# Edits to a minibinder against Tail protein X

The target is Tail protein X from Gammaproteobacteria.

Target sequence: MKILFAIDGERWDTLCLRAYGVATPEMVKQLRTHNRELVRLHSFVLPGGAQVLVPEQNIKAQAHTVIELAPWQR

Starting binder sequence: GISEKEFKRLLKKAAKSYRGSLKYSAEVDEELVKAMKSNLSESEYKAAVDFGLAKVGLKSYSSNDVDYALSEAIFDLSAEEMAEIDEDIKND

All structures described here, and every gain, loss or lack of change, come from computation rather than measurement.

## Helix 4 and the loop before helix 2

Trial 1 puts methionine in place of the binder's Glu27 and leucine in place of Phe75, and is predicted to stabilize the complex. The pose shifts, and loop position 27 loses its contact with target Arg11. On helix 4, Phe75 lies against target Val28 and Arg32 and makes a backbone hydrogen bond with Lys29, whereas the smaller leucine touches only Lys29. These contacts do not explain the gain. Both edits are carried forward.

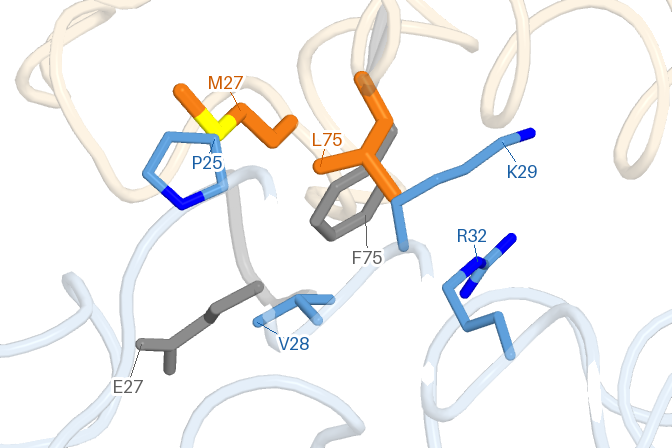
Methionine in place of Glu27 and leucine in place of Phe75 near target Val28, Lys29 and Arg32, with old side chains gray, new ones orange and target residues blue. These views use one predicted model apiece and draw its polar contacts as dashes; only those that persist from model to model count as bonds in the text.

Trial 2 combines glutamate in place of the binder's Val28, lysine in place of Asp67 and alanine in place of Leu75. The calculation strongly disfavors it and gives no reliable pose. In the best design so far, binder Val28 grazes target Arg11 and Phe44, Asp67 meets Phe44, and Leu75 meets Lys29. Alanine offers less packing surface, and lysine may be repelled by this arginine-rich face.

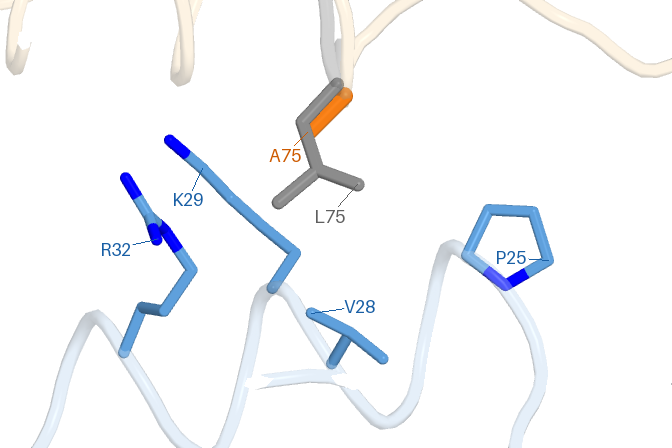
Alanine in place of Leu75, with target Pro25, Val28, Lys29 and Arg32.

With glutamine in place of the binder's Val28, glutamate in place of Asp65 and methionine in place of Glu72, trial 3 comes out far behind in the prediction. Its placement is uncertain. Asp65 normally forms a salt bridge with target Arg40, and Glu72 pairs with Lys29 and Arg32. Methionine cannot supply that charge, while glutamate at 65 keeps the charge but changes its reach.

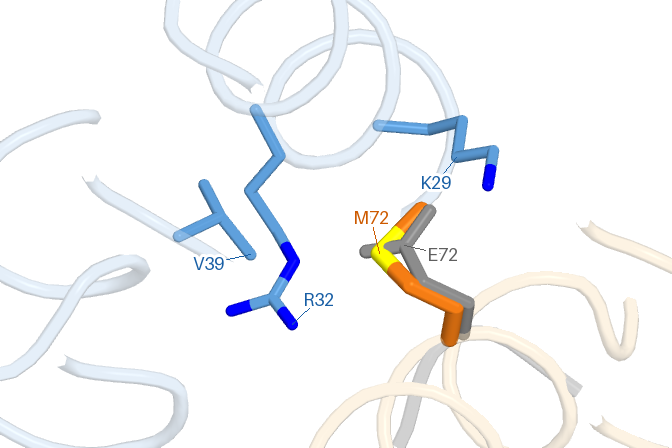
Methionine in place of Glu72, with target Lys29, Arg32 and Val39.

Serine in place of Met27 and tryptophan in place of Asp67, in trial 4, are predicted to destabilize the complex greatly, leaving no dependable binding mode. Met27 has no persistent partner to lose. Asp67 sits against target Phe44, where a bulky indole may not fit.

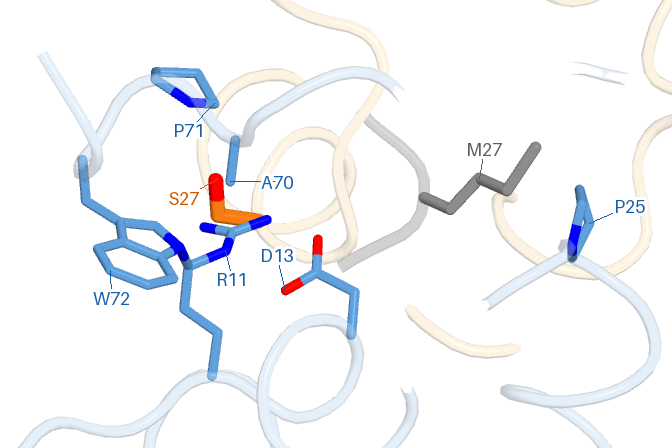
Serine in place of Met27, with target residues including Arg11, Asp13 and Pro25.

## Around target Arg32 and Arg40, and the binder's loop

Trial 5, with isoleucine in place of Tyr68 and histidine in place of Ser71, is strongly disfavored by the calculation. Tyr68 lies across target Val39 and Arg40 and makes a backbone hydrogen bond with Ser43, while Ser71 hydrogen-bonds to Arg32. The variant cannot be placed reliably. A short, branched side chain probably covers less of this surface than the ring, and histidine may crowd the serine's site.

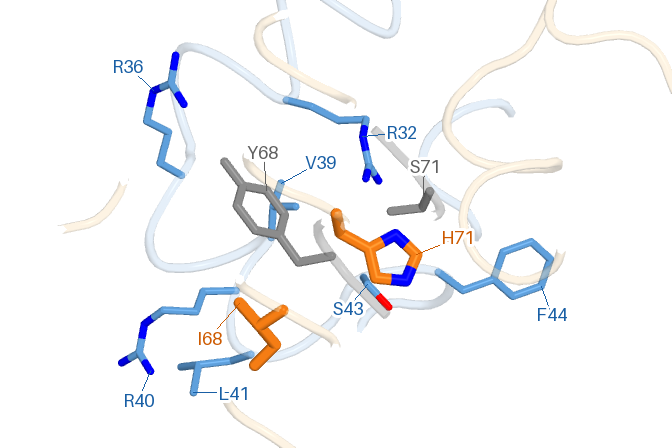
Isoleucine in place of Tyr68 and histidine in place of Ser71, with target Arg32, Val39, Arg40, Ser43 and Phe44.

In trial 6, tryptophan in place of Tyr68 and methionine in place of Leu75 come out behind in the prediction. Methionine still touches target Lys29, but tryptophan keeps only Arg40, losing Val39 and Ser43. As the pose shifts, binder Asp29 takes over the Arg32 salt bridge from Glu72, and binder Tyr24 leaves target Ala70. An aromatic ring alone seems insufficient to reproduce tyrosine's fit.

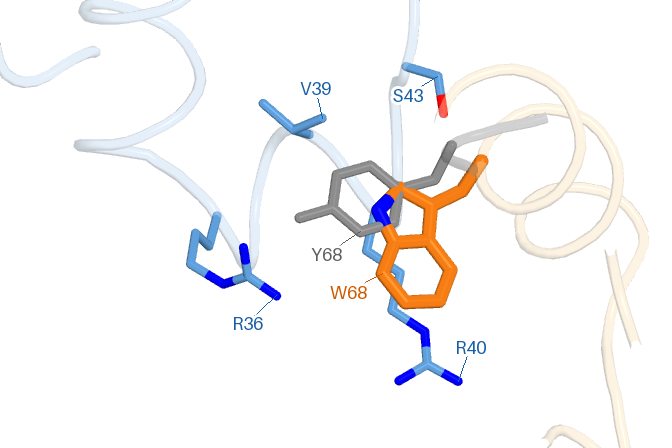
Tryptophan in place of Tyr68, with target Arg36, Val39, Arg40 and Ser43.

Trial 7 introduces isoleucine in place of the binder's Tyr24 and glycine in place of Glu30, a pair predicted to destabilize the complex. No trustworthy pose emerges. From its loop, Tyr24 contacts target Glu68, Leu69 and Ala70, while Glu30 on helix 2 rests against Phe44. Glycine removes that side chain and may also loosen the helix.

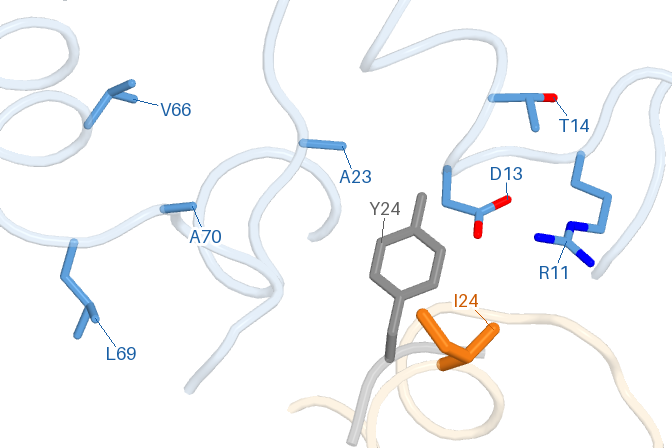
Isoleucine in place of Tyr24, with target residues including Val66, Leu69 and Ala70.

The calculation heavily disfavors trial 8, which has alanine in place of Glu72 and asparagine in place of Leu75. The arrangement of the chains is unresolved. Alanine cannot form the salt bridges to target Lys29 and Arg32, and polar asparagine is probably a poor substitute for leucine against Lys29.

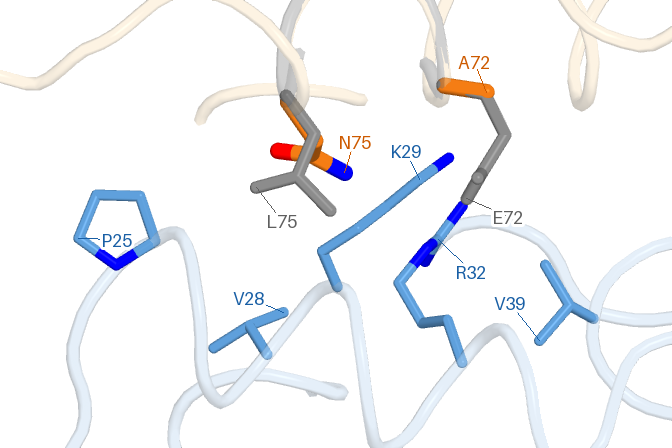
Alanine in place of Glu72 and asparagine in place of Leu75, with target Val28, Lys29 and Arg32.

## The junction of the loop and helix 2

Trial 9 places tryptophan at the binder's Ala26, asparagine at Val28 and valine at Asp29, and comes out ahead in the prediction. Ala26 has no lasting contact, but tryptophan spreads over target Asp13, Ala23, Thr24, Pro25 and Val28. Val29 settles against Phe44, which the aspartate only brushes, and Asn28 has no regular partner. The pose shifts, costing binder Tyr24 its contact with Ala70 and Ser71 its hydrogen bond to Arg32. New nonpolar packing plausibly outweighs these losses, although no single edit can be credited. All three are kept.

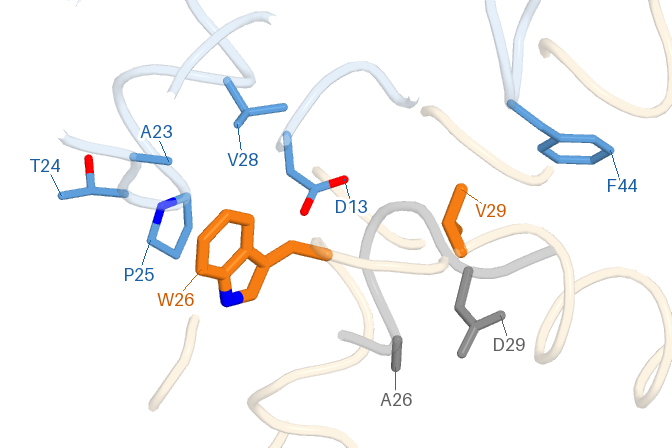
Tryptophan in place of Ala26 and valine in place of Asp29, with target Ala23, Thr24, Pro25, Val28 and Phe44.

Tyrosine in place of Val29, leucine in place of Glu30 and glutamine in place of Asp65 make up trial 10, which is predicted to destabilize the complex severely. Its pose is doubtful. Val29 and Glu30 both contact target Phe44, and their replacements may crowd that ring. Neutral glutamine also forfeits the salt bridge to Arg40.

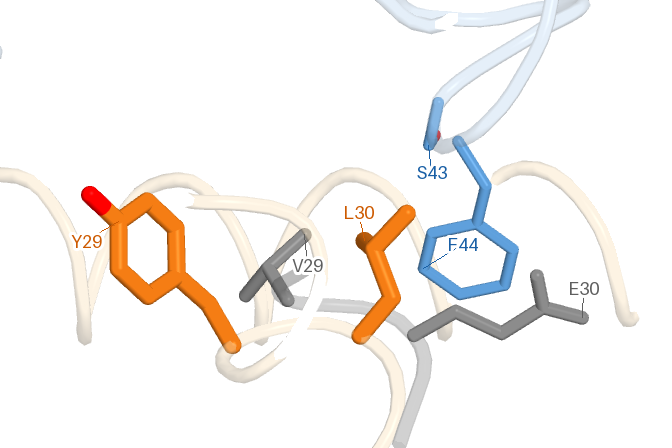
Tyrosine in place of Val29 and leucine in place of Glu30, with target Ser43 and Phe44.

Trial 11 tests aspartate in place of Val29 with glutamate in place of Ala79, and is strongly disfavored by the calculation. In a shifted pose, Asp29 still touches target Phe44, Glu79 on helix 5 newly reaches Pro25, and Ser71 regains its hydrogen bond to Arg32. The added contacts do not explain the loss. One possible cost is the return of a charged group beside the nonpolar ring of Phe44.

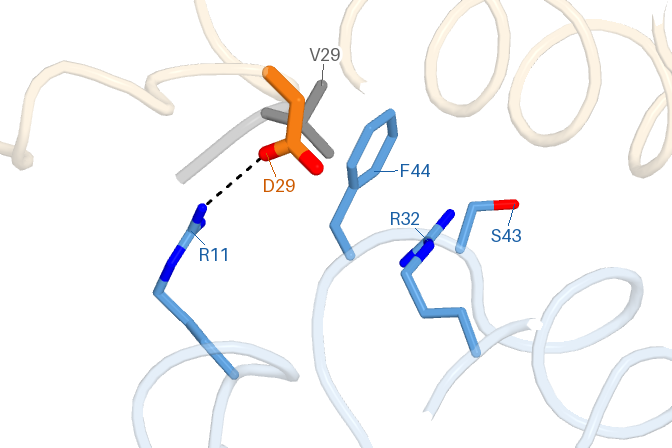
Aspartate in place of Val29, with target Arg11, Arg32, Ser43 and Phe44.

## The loop and the length of helix 4

With leucine in place of Trp26 and tryptophan in place of both Tyr68 and Ser71, trial 12 falls far behind in the prediction and has no well-defined pose. Leucine probably cannot span the patch around target Pro25. Tyr68 no longer covers Val39 and Arg40, and a large ring is introduced where Ser71 only skims Arg32, Ser43 and Phe44.

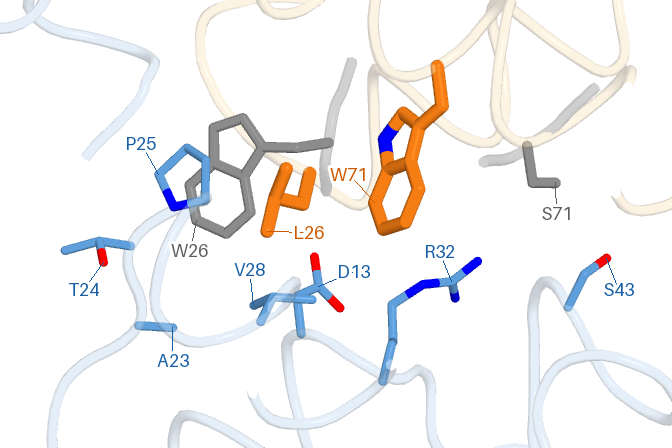
Leucine in place of Trp26 and tryptophan in place of Ser71, with target Pro25, Val28, Arg32 and Ser43.

Trial 13 carries lysine in place of Met27, aspartate in place of Tyr68 and leucine in place of Asp76. It is predicted to destabilize the complex greatly, and its docking is uncertain. In the best design so far, Met27 touches target Asp13 and makes a backbone hydrogen bond with Arg11, while Asp76 is at the fringe of Lys29. Aspartate at 68 complements Arg40 in charge but lacks tyrosine's packing surface.

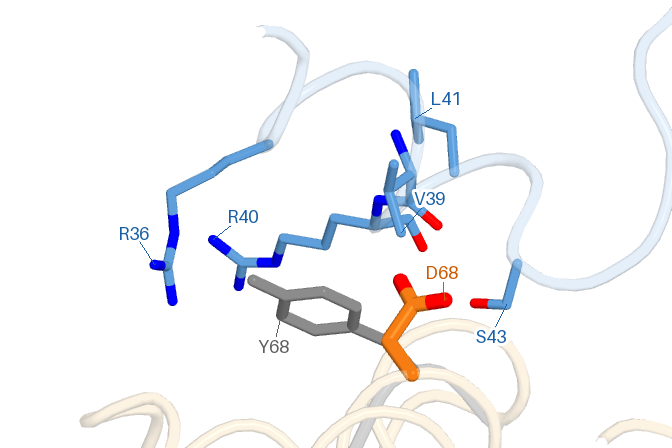
Aspartate in place of Tyr68, with target Arg36, Val39, Arg40 and Ser43.

Asparagine in place of Ser17 and alanine in place of Ser63, in trial 14, come out about level in the prediction. Neither position, in a loop and on helix 4 respectively, holds a contact with the target before or after. Binder Tyr24 regains target Ala70 and Ser71 bonds to Arg32 again, without evident benefit. The edits are not retained.

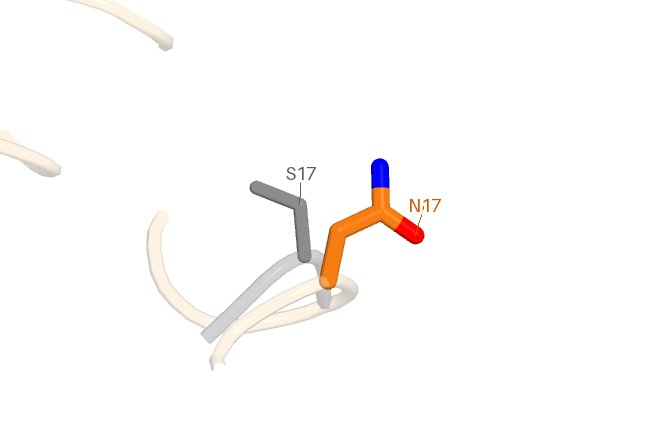
Asparagine in place of Ser17, with no target residue near enough to be drawn.

Trial 15 pairs leucine in place of Trp26 with glutamate in place of Asp65, and the calculation strongly disfavors it. No reliable pose is found. Both edits preserve chemical character but change size, which may reduce coverage around target Pro25 or misalign the salt bridge to Arg40. Their effects cannot be separated.

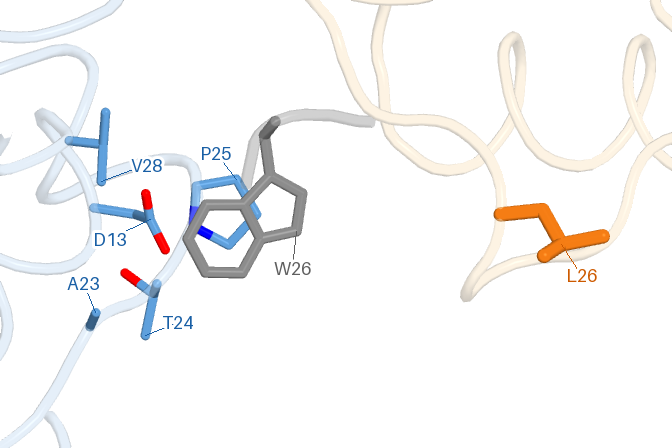
Leucine in place of Trp26, with target Asp13, Ala23, Thr24, Pro25 and Val28.

In trial 16, serine in place of Glu30 and glutamine in place of Glu72 come out far behind in the prediction. The pose shifts, with Ser30 still touching target Phe44. Gln72 hydrogen-bonds to Arg32 instead of forming a salt bridge, and Ser71 also bonds to that arginine. Neutral hydrogen bonds may not compensate for removing two negative charges near a basic surface.

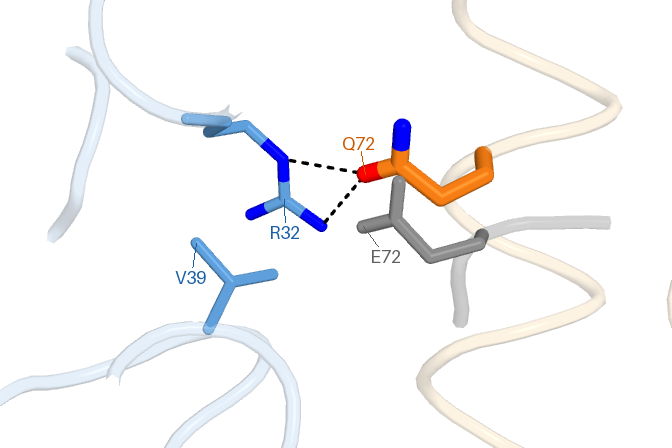
Glutamine in place of Glu72, with target Arg32 and Val39.

A large destabilization of the complex is predicted for trial 17, with alanine in place of Met27 and glutamate in place of Tyr68. The binder's position is unresolved. Alanine shortens the side chain that meets target Asp13, and glutamate, despite its longer reach than aspartate, offers no ring to lay across Val39 and Arg40.

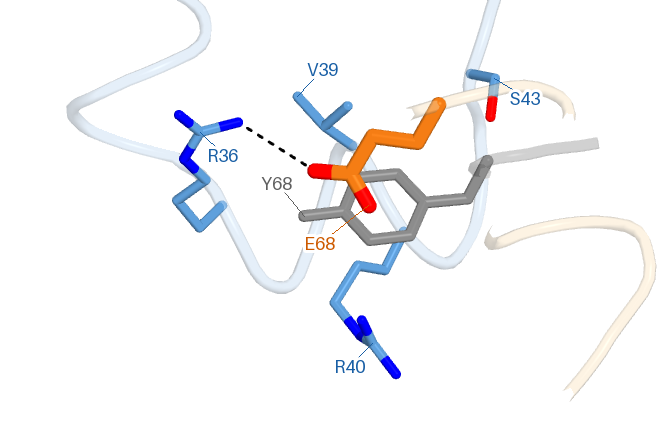
Glutamate in place of Tyr68, with target Arg36, Val39, Arg40 and Ser43.

Trial 18, with isoleucine in place of Asp67 and glutamine in place of Tyr68, is heavily disfavored by the calculation and yields no credible pose. Isoleucine might suit target Phe44, but it removes an acid from this face. Glutamine can hydrogen-bond, yet probably cannot match the tyrosine's shape against Val39 and Arg40.

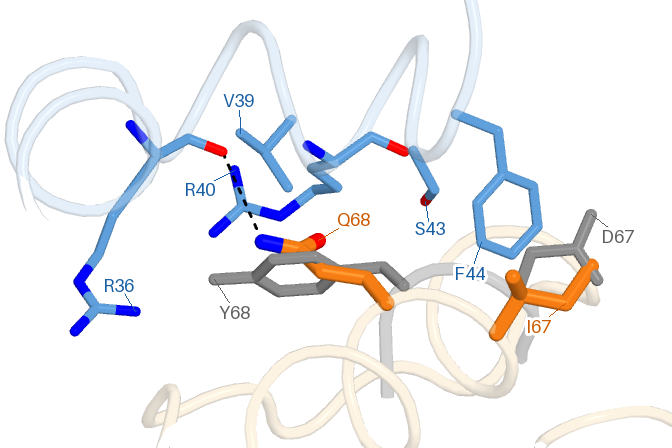
Isoleucine in place of Asp67 and glutamine in place of Tyr68, with target Val39, Arg40, Ser43 and Phe44.

## Helices 2 and 5

Trial 19 puts proline in place of Glu31 and glutamate in place of Ala79, and comes out far ahead in the prediction. Glu79 reaches target Pro25, which alanine does not. Position 31 has no sustained target contact either way, but proline near the start of helix 2 may stiffen the backbone beside the Phe44 contacts. Glu79 also touches Pro25 in trial 11, so that contact alone does not ensure a gain. Neither edit is isolated, and both are kept.

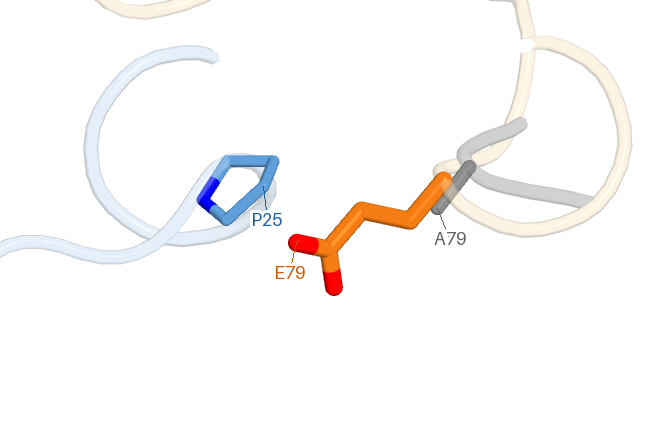
Glutamate in place of Ala79, with target Pro25.

## The whole interface

The best design overall combines the edits of trials 1, 9 and 19. It is strongly favored over the starting binder by the calculation, and its interface is modelled with confidence.

Final binder sequence: GISEKEFKRLLKKAAKSYRGSLKYSWMNVEPLVKAMKSNLSESEYKAAVDFGLAKVGLKSYSSNDVDYALSEAILDLSEEEMAEIDEDIKND

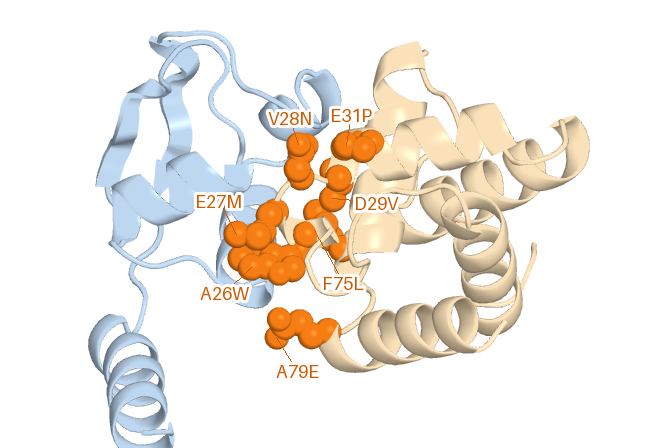
The final complex, with the target pale blue, the binder pale orange and side chains that differ from the start as orange spheres.

The predictions favor a binder that covers the target's exposed nonpolar patches and meets its arginines with acids. A broad ring at binder position 26, here tryptophan, covers target Ala23, Thr24, Pro25 and Val28, with Glu79 also touching Pro25. Binder Met27 and Asn28 engage target Arg11, and Met27 also meets Asp13. Target Phe44 is surrounded by binder Val29, Glu30, Val33 and Asp67, with a compact nonpolar side chain apparently preferred at 29 and proline nearby at 31.

On helix 4, the predictions favor tyrosine at 68 against target Val39, Arg40 and Ser43, aspartate at 65 paired with Arg40, and glutamate at 72 paired with Arg32. Binder Leu58 and Leu75 add packing against Arg40 and Arg32, respectively. Because edits are always tested in groups, these preferences are inferences. The changes to avoid, as the predictions stand, are replacing Tyr68, shrinking Trp26, neutralizing Asp65 or Glu72, lengthening Asp65, and putting larger side chains at 67 or 71.